# Fitting a minibinder to the strands and loops of a DUF3859 protein

A binder that settles against exposed strands has to replace the water on their backbone with hydrogen bonds of its own, while fitting its side chains among both greasy and charged neighbours. That was the problem posed by this site on a DUF3859 domain-containing protein from an uncultured Tateyamaria species.

Target sequence: MGLRAAMALVLCGSAAQAQSAPDIAAPLFYLTHGINCVPKAGKVVTGQDTVDGEIIQYESKGLPILIQTTRVPAKVGISMMTAFGVHPDTPPGVLTATVTHPPMGAQNTTHQTWQIDIKGGDQKAMGYLLEDTFEEVTGPWVFTLHLEGAAVMRSVFSLVPPDDAPEVMDRCFPDVVPGS

Starting minibinder, 76 residues: MEIYRVLVIGDGGNVAIVDMTEEELDELYDKAEREAKDDDEFYEVYFDIVADYLEEHGNSLDDIVMMMAIRKSDIQ

Co-folded model of the target and the binder:
């Protein structure tokens, strides 16, 4: 079965256009994935007087929302993540995490690698927060985890121009809509 | 009544997931407003209250740095 050419067939008209579920293998298991609309870590949208002027605003009295999609508007303040669990019988180990993305920044960086310690029963998240405008690069962002050289997770997000993800933009940045 | 799936993220990327009603979320927030001495202390108090809530519901999570929620009816 020559599936390499068949896999190049456009599976048109399906609901899978922006909704690629992560591939996750033992000893990991899927918990959730998606994007959220939060300020950068340590920064908040403020409507209150504070020492630093920083308050995190959440939607349900200001909670940041989680949207289960892999279609990501390439806009500062949006993050993407995959959350996974570790089966209870798993001995302590180390995951090699990699994010691969289109060239970004002055050095045309295309990937970063780091380590995640795990043990049985852990629940973890892996993702990326868009913090600066140079990170607003459209295309595939691929997150992988390897355990002892074996691939155990592959999660793909598609960063798109904000105008191509109005559903997410409307939920995350509604202030642009009500006054116009 | 609205039910949310709440993700609570701690230092090191540790995650707790709990389902909460909007009323429960509001109660934890309101408790933090009553107990915090000022706005500077609010989120430290709030995340401590959330950590206590998580522990009461079978979760343990240290050093909370972020929370997010999705309406349970919106989960795919």

All structures and outcomes described here were computed, and none was verified by measurement.

At the outset, the binder paired with the target's backbone in two places. On its second strand, G13 and V15 hydrogen-bonded to target A125 and Q123, and on its third, A69 bonded to target P64 and L66. Its first helix lay against the target loop carrying K61 and L63. Each mutant was made from, and compared with, the best design so far, called the working design.

## M66F/Q76N

Binder M66, on the third strand, had no stable partner, while the terminal Q76 hydrogen-bonded to target Q68. The predicted verdict on M66F/Q76N was strongly detrimental. The mutant could not be placed reliably on the target. A rigid ring may have crowded the interface, or the shorter amide may have fallen out of reach, but neither substitution was tested alone.

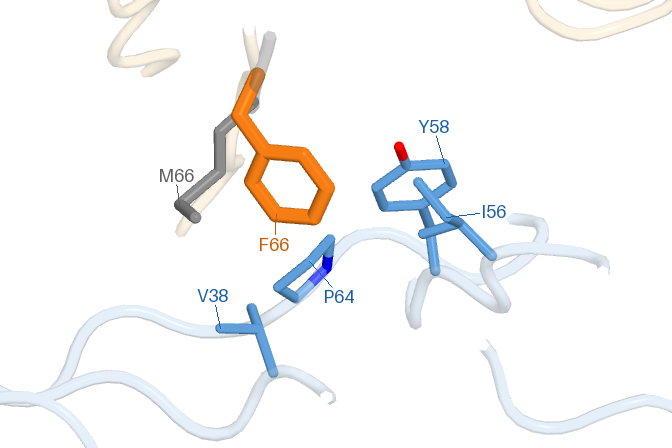
M66F laid onto the earlier pose, with the old side chain gray, the new one orange, and target V38, I56, Y58 and P64 blue. In every panel, a dashed line is a polar contact in that particular model; the discussion ignores those that don't recur across predictions.

## F47M

F47, in the binder's second helix, made no lasting contact with the target. For the F47M mutant, predicted binding persisted about unchanged, and F47 was kept. Methionine found no partner either. The pose shifted, bringing binder Y4, V6 and E22 against the target while L7 and L25 lost packing, so gains and losses may have cancelled.

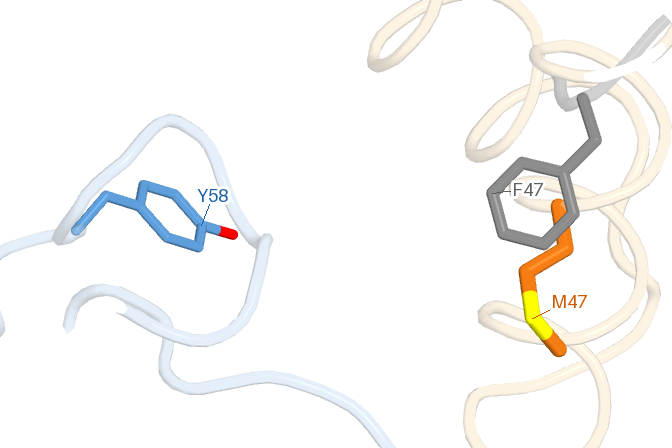
F47M, shown with target Y58.

## Y4P/I70T

On the binder's first strand, Y4 grazed target S60, and on its third, I70 rested against target L66 and Q68. Introduced into the working design, Y4P/I70T produced a large loss in predicted binding. No dependable pose emerged. Either substitution could have been responsible, since proline removes a backbone NH that strands use for pairing, and threonine offers less nonpolar surface than isoleucine.

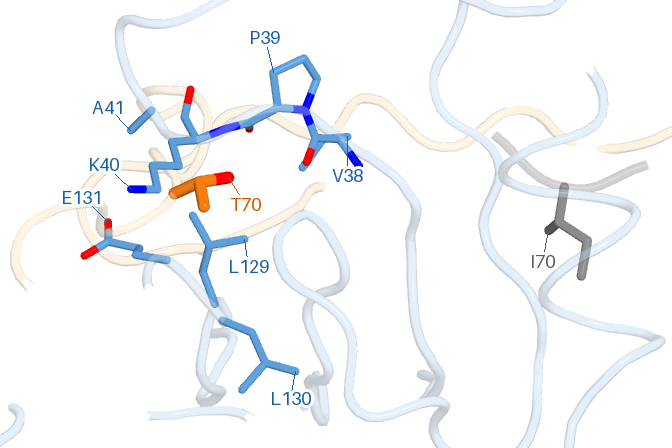
I70T laid onto the earlier pose, with target residues including V38, P39, K40 and L129.

## M68F

Binder M68 reached from the third strand to target N36, P64 and L66. The computed effect of M68F on binding was negative. The ring kept target N36 and L66 and exchanged P64 for M81, but the binder shifted. Its L7 lost target M81, and its V15 and Q76 each lost a backbone hydrogen bond. Flexible methionine probably fitted a space that the ring could occupy only by displacing its neighbours.

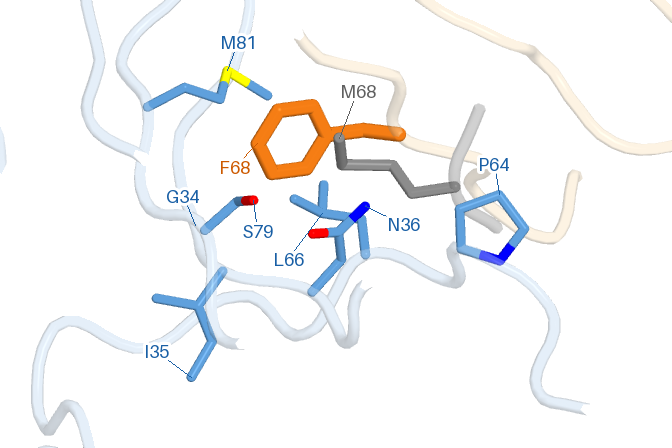
M68F among target residues including N36, P64, L66 and M81.

## E44D/M66E

Neither E44, in the binder's second helix, nor M66, on its third strand, engaged the target consistently. The E44D/M66E mutant's modelled grip was tighter than before, and it became the working design. D44 remained unengaged, whereas E66 accepted a hydrogen bond from target N36. That polar pairing was a plausible source of the gain, although a contribution from D44 could not be excluded.

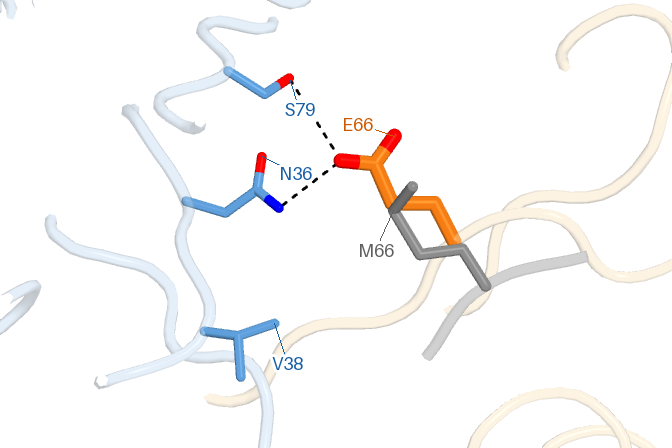
M66E beside target N36, V38 and S79.

## Y43Q

In the new working design, Y43 of the second helix only brushed target G62. The Y43Q substitution was predicted to be inconsequential and was not retained. Glutamine made no persistent contact, suggesting that the ring had been contributing little at this stage.

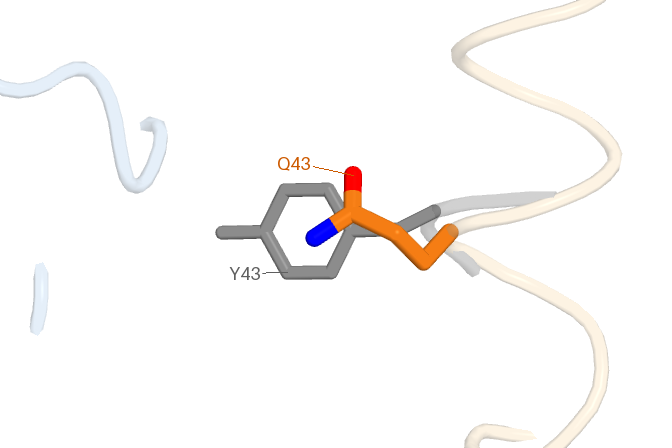
Y43Q, with the old binder laid onto the new pose and no target residue near enough to draw.

## Y43L

The same binder tyrosine, with its light touch on target G62, was next replaced by leucine. For this mutant, binding was expected to stay about the same. Leucine also failed to engage the target, so the position seemed to tolerate polar and nonpolar replacements alike. Y43 stayed.

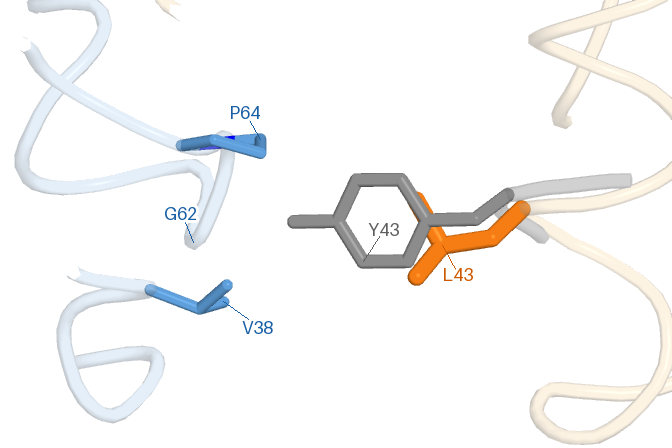
Y43L with target V38, G62 and P64.

## Q76D

The binder's last residue, Q76, held target Q68 through a backbone hydrogen bond. Placed in the working design, Q76D produced a loss in computed binding. Aspartate merely skimmed target Q68, and the bond was gone. A shorter, charged side chain may have changed how the tail lay, which is one way a backbone bond can depend on side-chain identity.

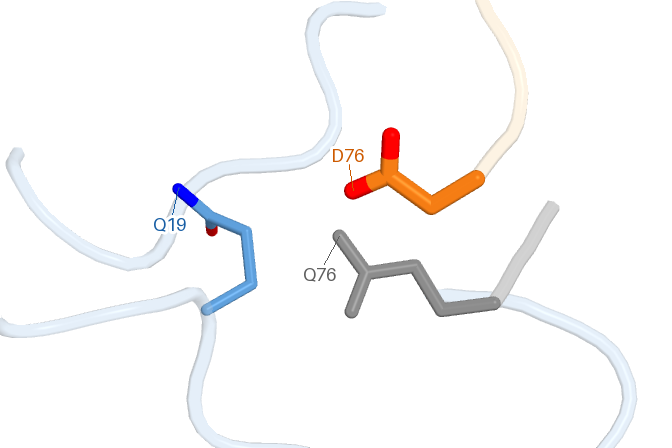
Q76D, shown with target Q19.

## I70L

Binder I70 lay against target L66 and Q68, next to the backbone pairing made by A69. The predicted effect of I70L on binding was strongly negative. Leucine retained target L66 but not Q68, which also lost its hydrogen bond to binder Q76. A new salt bridge from binder R71 to target E59 did not compensate. Because the two side chains are isomers, shape was the likely issue: isoleucine branches closer to the backbone and favors strands.

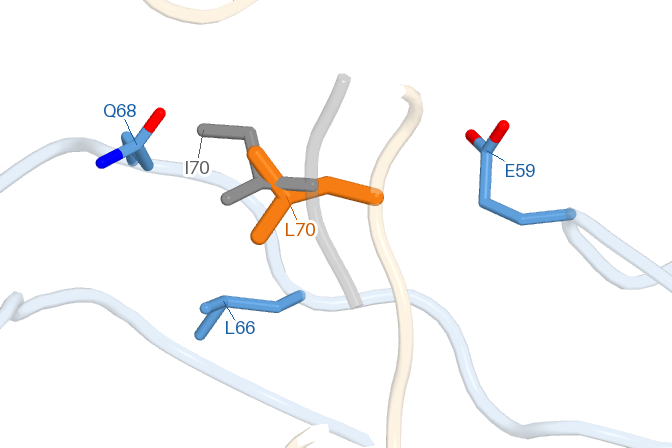
I70L with target E59, L66 and Q68.

## G13F

G13, on the binder's second strand, paired with the backbone of target A125 but had no side chain to offer. The G13F mutant's predicted hold on the target was tighter, and the substitution was carried forward. Phenylalanine preserved the backbone bond and settled against target W114 and I116. It probably helped by burying hydrophobic surface that glycine had left uncovered.

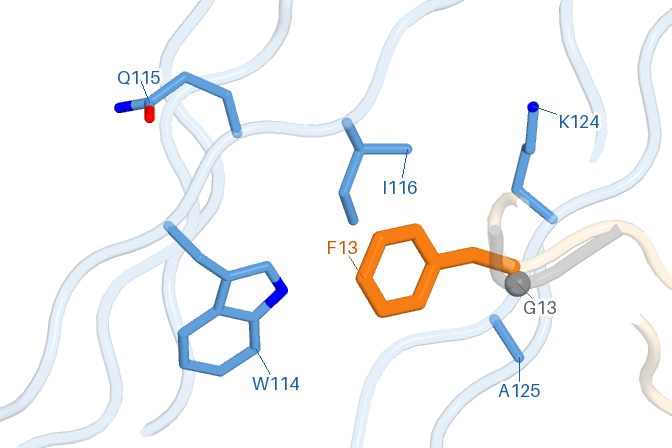
G13F beside target W114, Q115, I116, K124 and A125.

## F13L/N14L

Binder F13 now covered target W114 and I116, and its neighbour N14 hydrogen-bonded to target K124. The computed verdict on F13L/N14L was severely detrimental. No trustworthy pose was obtained. Leucine might have matched the tryptophan less well than a ring did, and it lacked asparagine's polar group, but the two costs could not be separated.

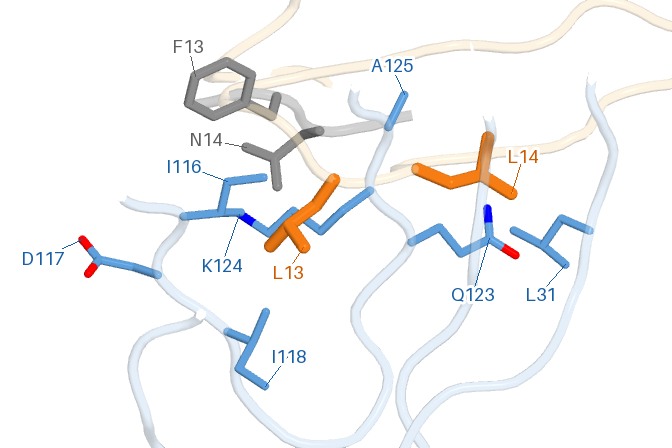
F13L/N14L laid onto the earlier pose, with target residues including I116, Q123, K124 and A125.

## I9W

I9, on the binder's first strand, made only glancing contact with target A125. For the I9W mutant, predicted binding deteriorated sharply. Its placement was too uncertain for contacts to explain the loss. Tryptophan may simply have been too bulky so close to the paired strands.

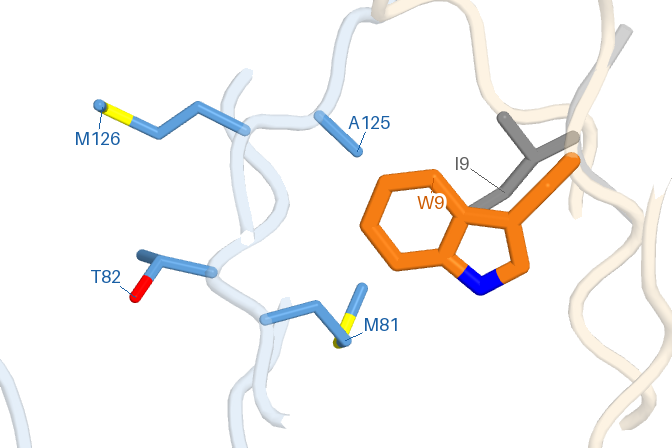
I9W laid onto the earlier pose, with target M81, T82, A125 and M126.

## E66L/M68K

On the binder's third strand, E66 by now hydrogen-bonded to target N36 and S79, while M68 nestled among target N36, L66 and M81. Introducing E66L/M68K produced a steep fall in modelled binding. The complex had no well-defined arrangement. Burying lysine's charge among nonpolar groups could have been costly, as could removing glutamate's hydrogen bonds, and the blame could not be divided.

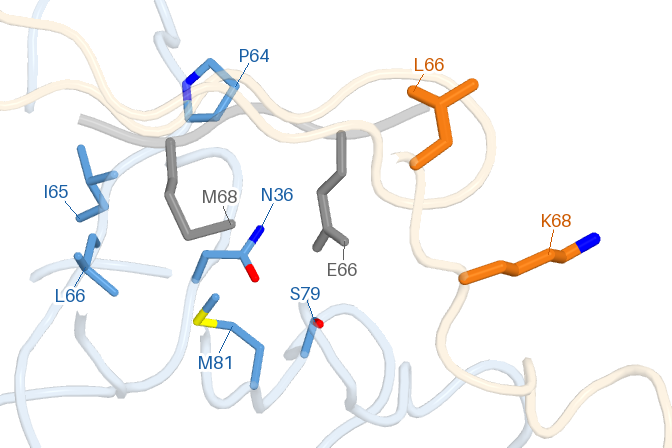
E66L/M68K laid onto the earlier pose, with target residues including N36, L66, S79 and M81.

## M67V

Binder M67, also on the third strand, leaned on target P64. The predicted effect of M67V on binding was positive, and this mutant became the working design. Valine itself touched target N36 and P64 only lightly. However, the binder's second helix gained a hold on target K61, with D39 forming a salt bridge and F42 and Y43 packing against it. Binder E66 lost its bonds to target N36 and S79. The smaller, strand-favoring residue may have let the helix close on the loop, outweighing that loss.

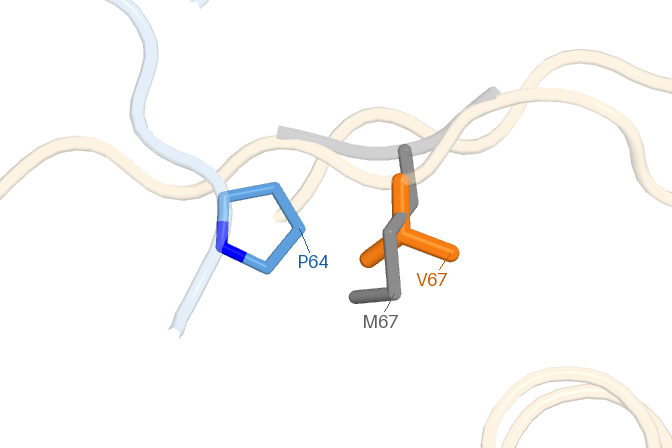
M67V next to target P64.

## I17F

I17, on the binder's second strand, sat against target L31. The I17F mutant's computed grip was far looser than before, so I17 was kept. The ring nevertheless touched target L31, T32 and Q123, and binder I70 regained target Q68. These added contacts did not explain the loss, though strain from accommodating the ring was a possibility.

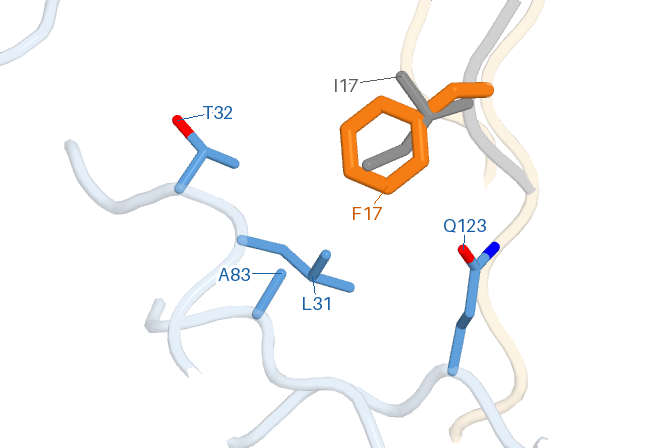
I17F among target L31, T32, A83 and Q123.

## The resulting design and what the target favored

The best design overall carried G13F/E44D/M66E/M67V. It had a confidently modelled interface and was predicted to bind far better than the starting minibinder.

Final sequence: MEIYRVLVIGDGFNVAIVDMTEEELDELYDKAEREAKDDDEFYDVYFDIVADYLEEHGNSLDDIVEVMAIRKSDIQ

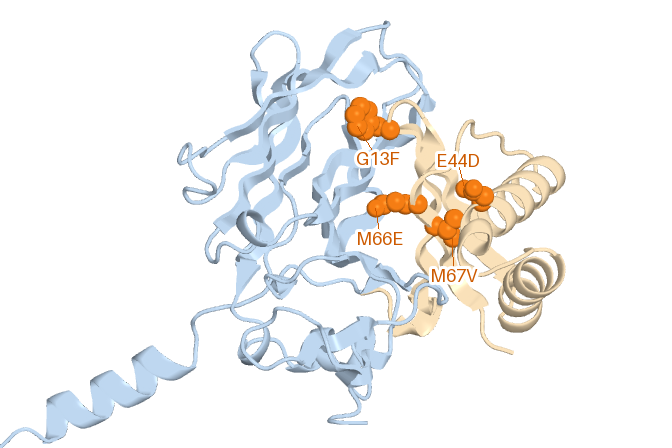
The final complex, with the target pale blue, the binder pale orange and the substituted side chains as orange spheres.

The predictions favored a binder anchored by backbone pairing at positions 13, 15 and 69, with closely fitted nonpolar side chains around those anchors. These included phenylalanine at 13 against target W114 and I116, flexible methionine at 68 near target L66 and M81, and isoleucines at 17 and 70. A compact valine at 67 was preferred, accompanied by acidic binder residues E33 and D39 and aromatic F42 and Y43 around target K61.

Among the polar contacts, binder N14 paired with target K124, and glutamine at 76 served target Q68 better than aspartate did. The case for binder E66 was less certain, since it arrived with D44 and its hydrogen bonds did not last.

The predictions argued against larger aromatic residues at binder positions 9, 17 and 68, against leucine at 70 and, on the weaker evidence of double mutants, against proline in the first strand or a charge at 68. Added bulk paid off where it covered hydrophobic surface and left the backbone pairing intact.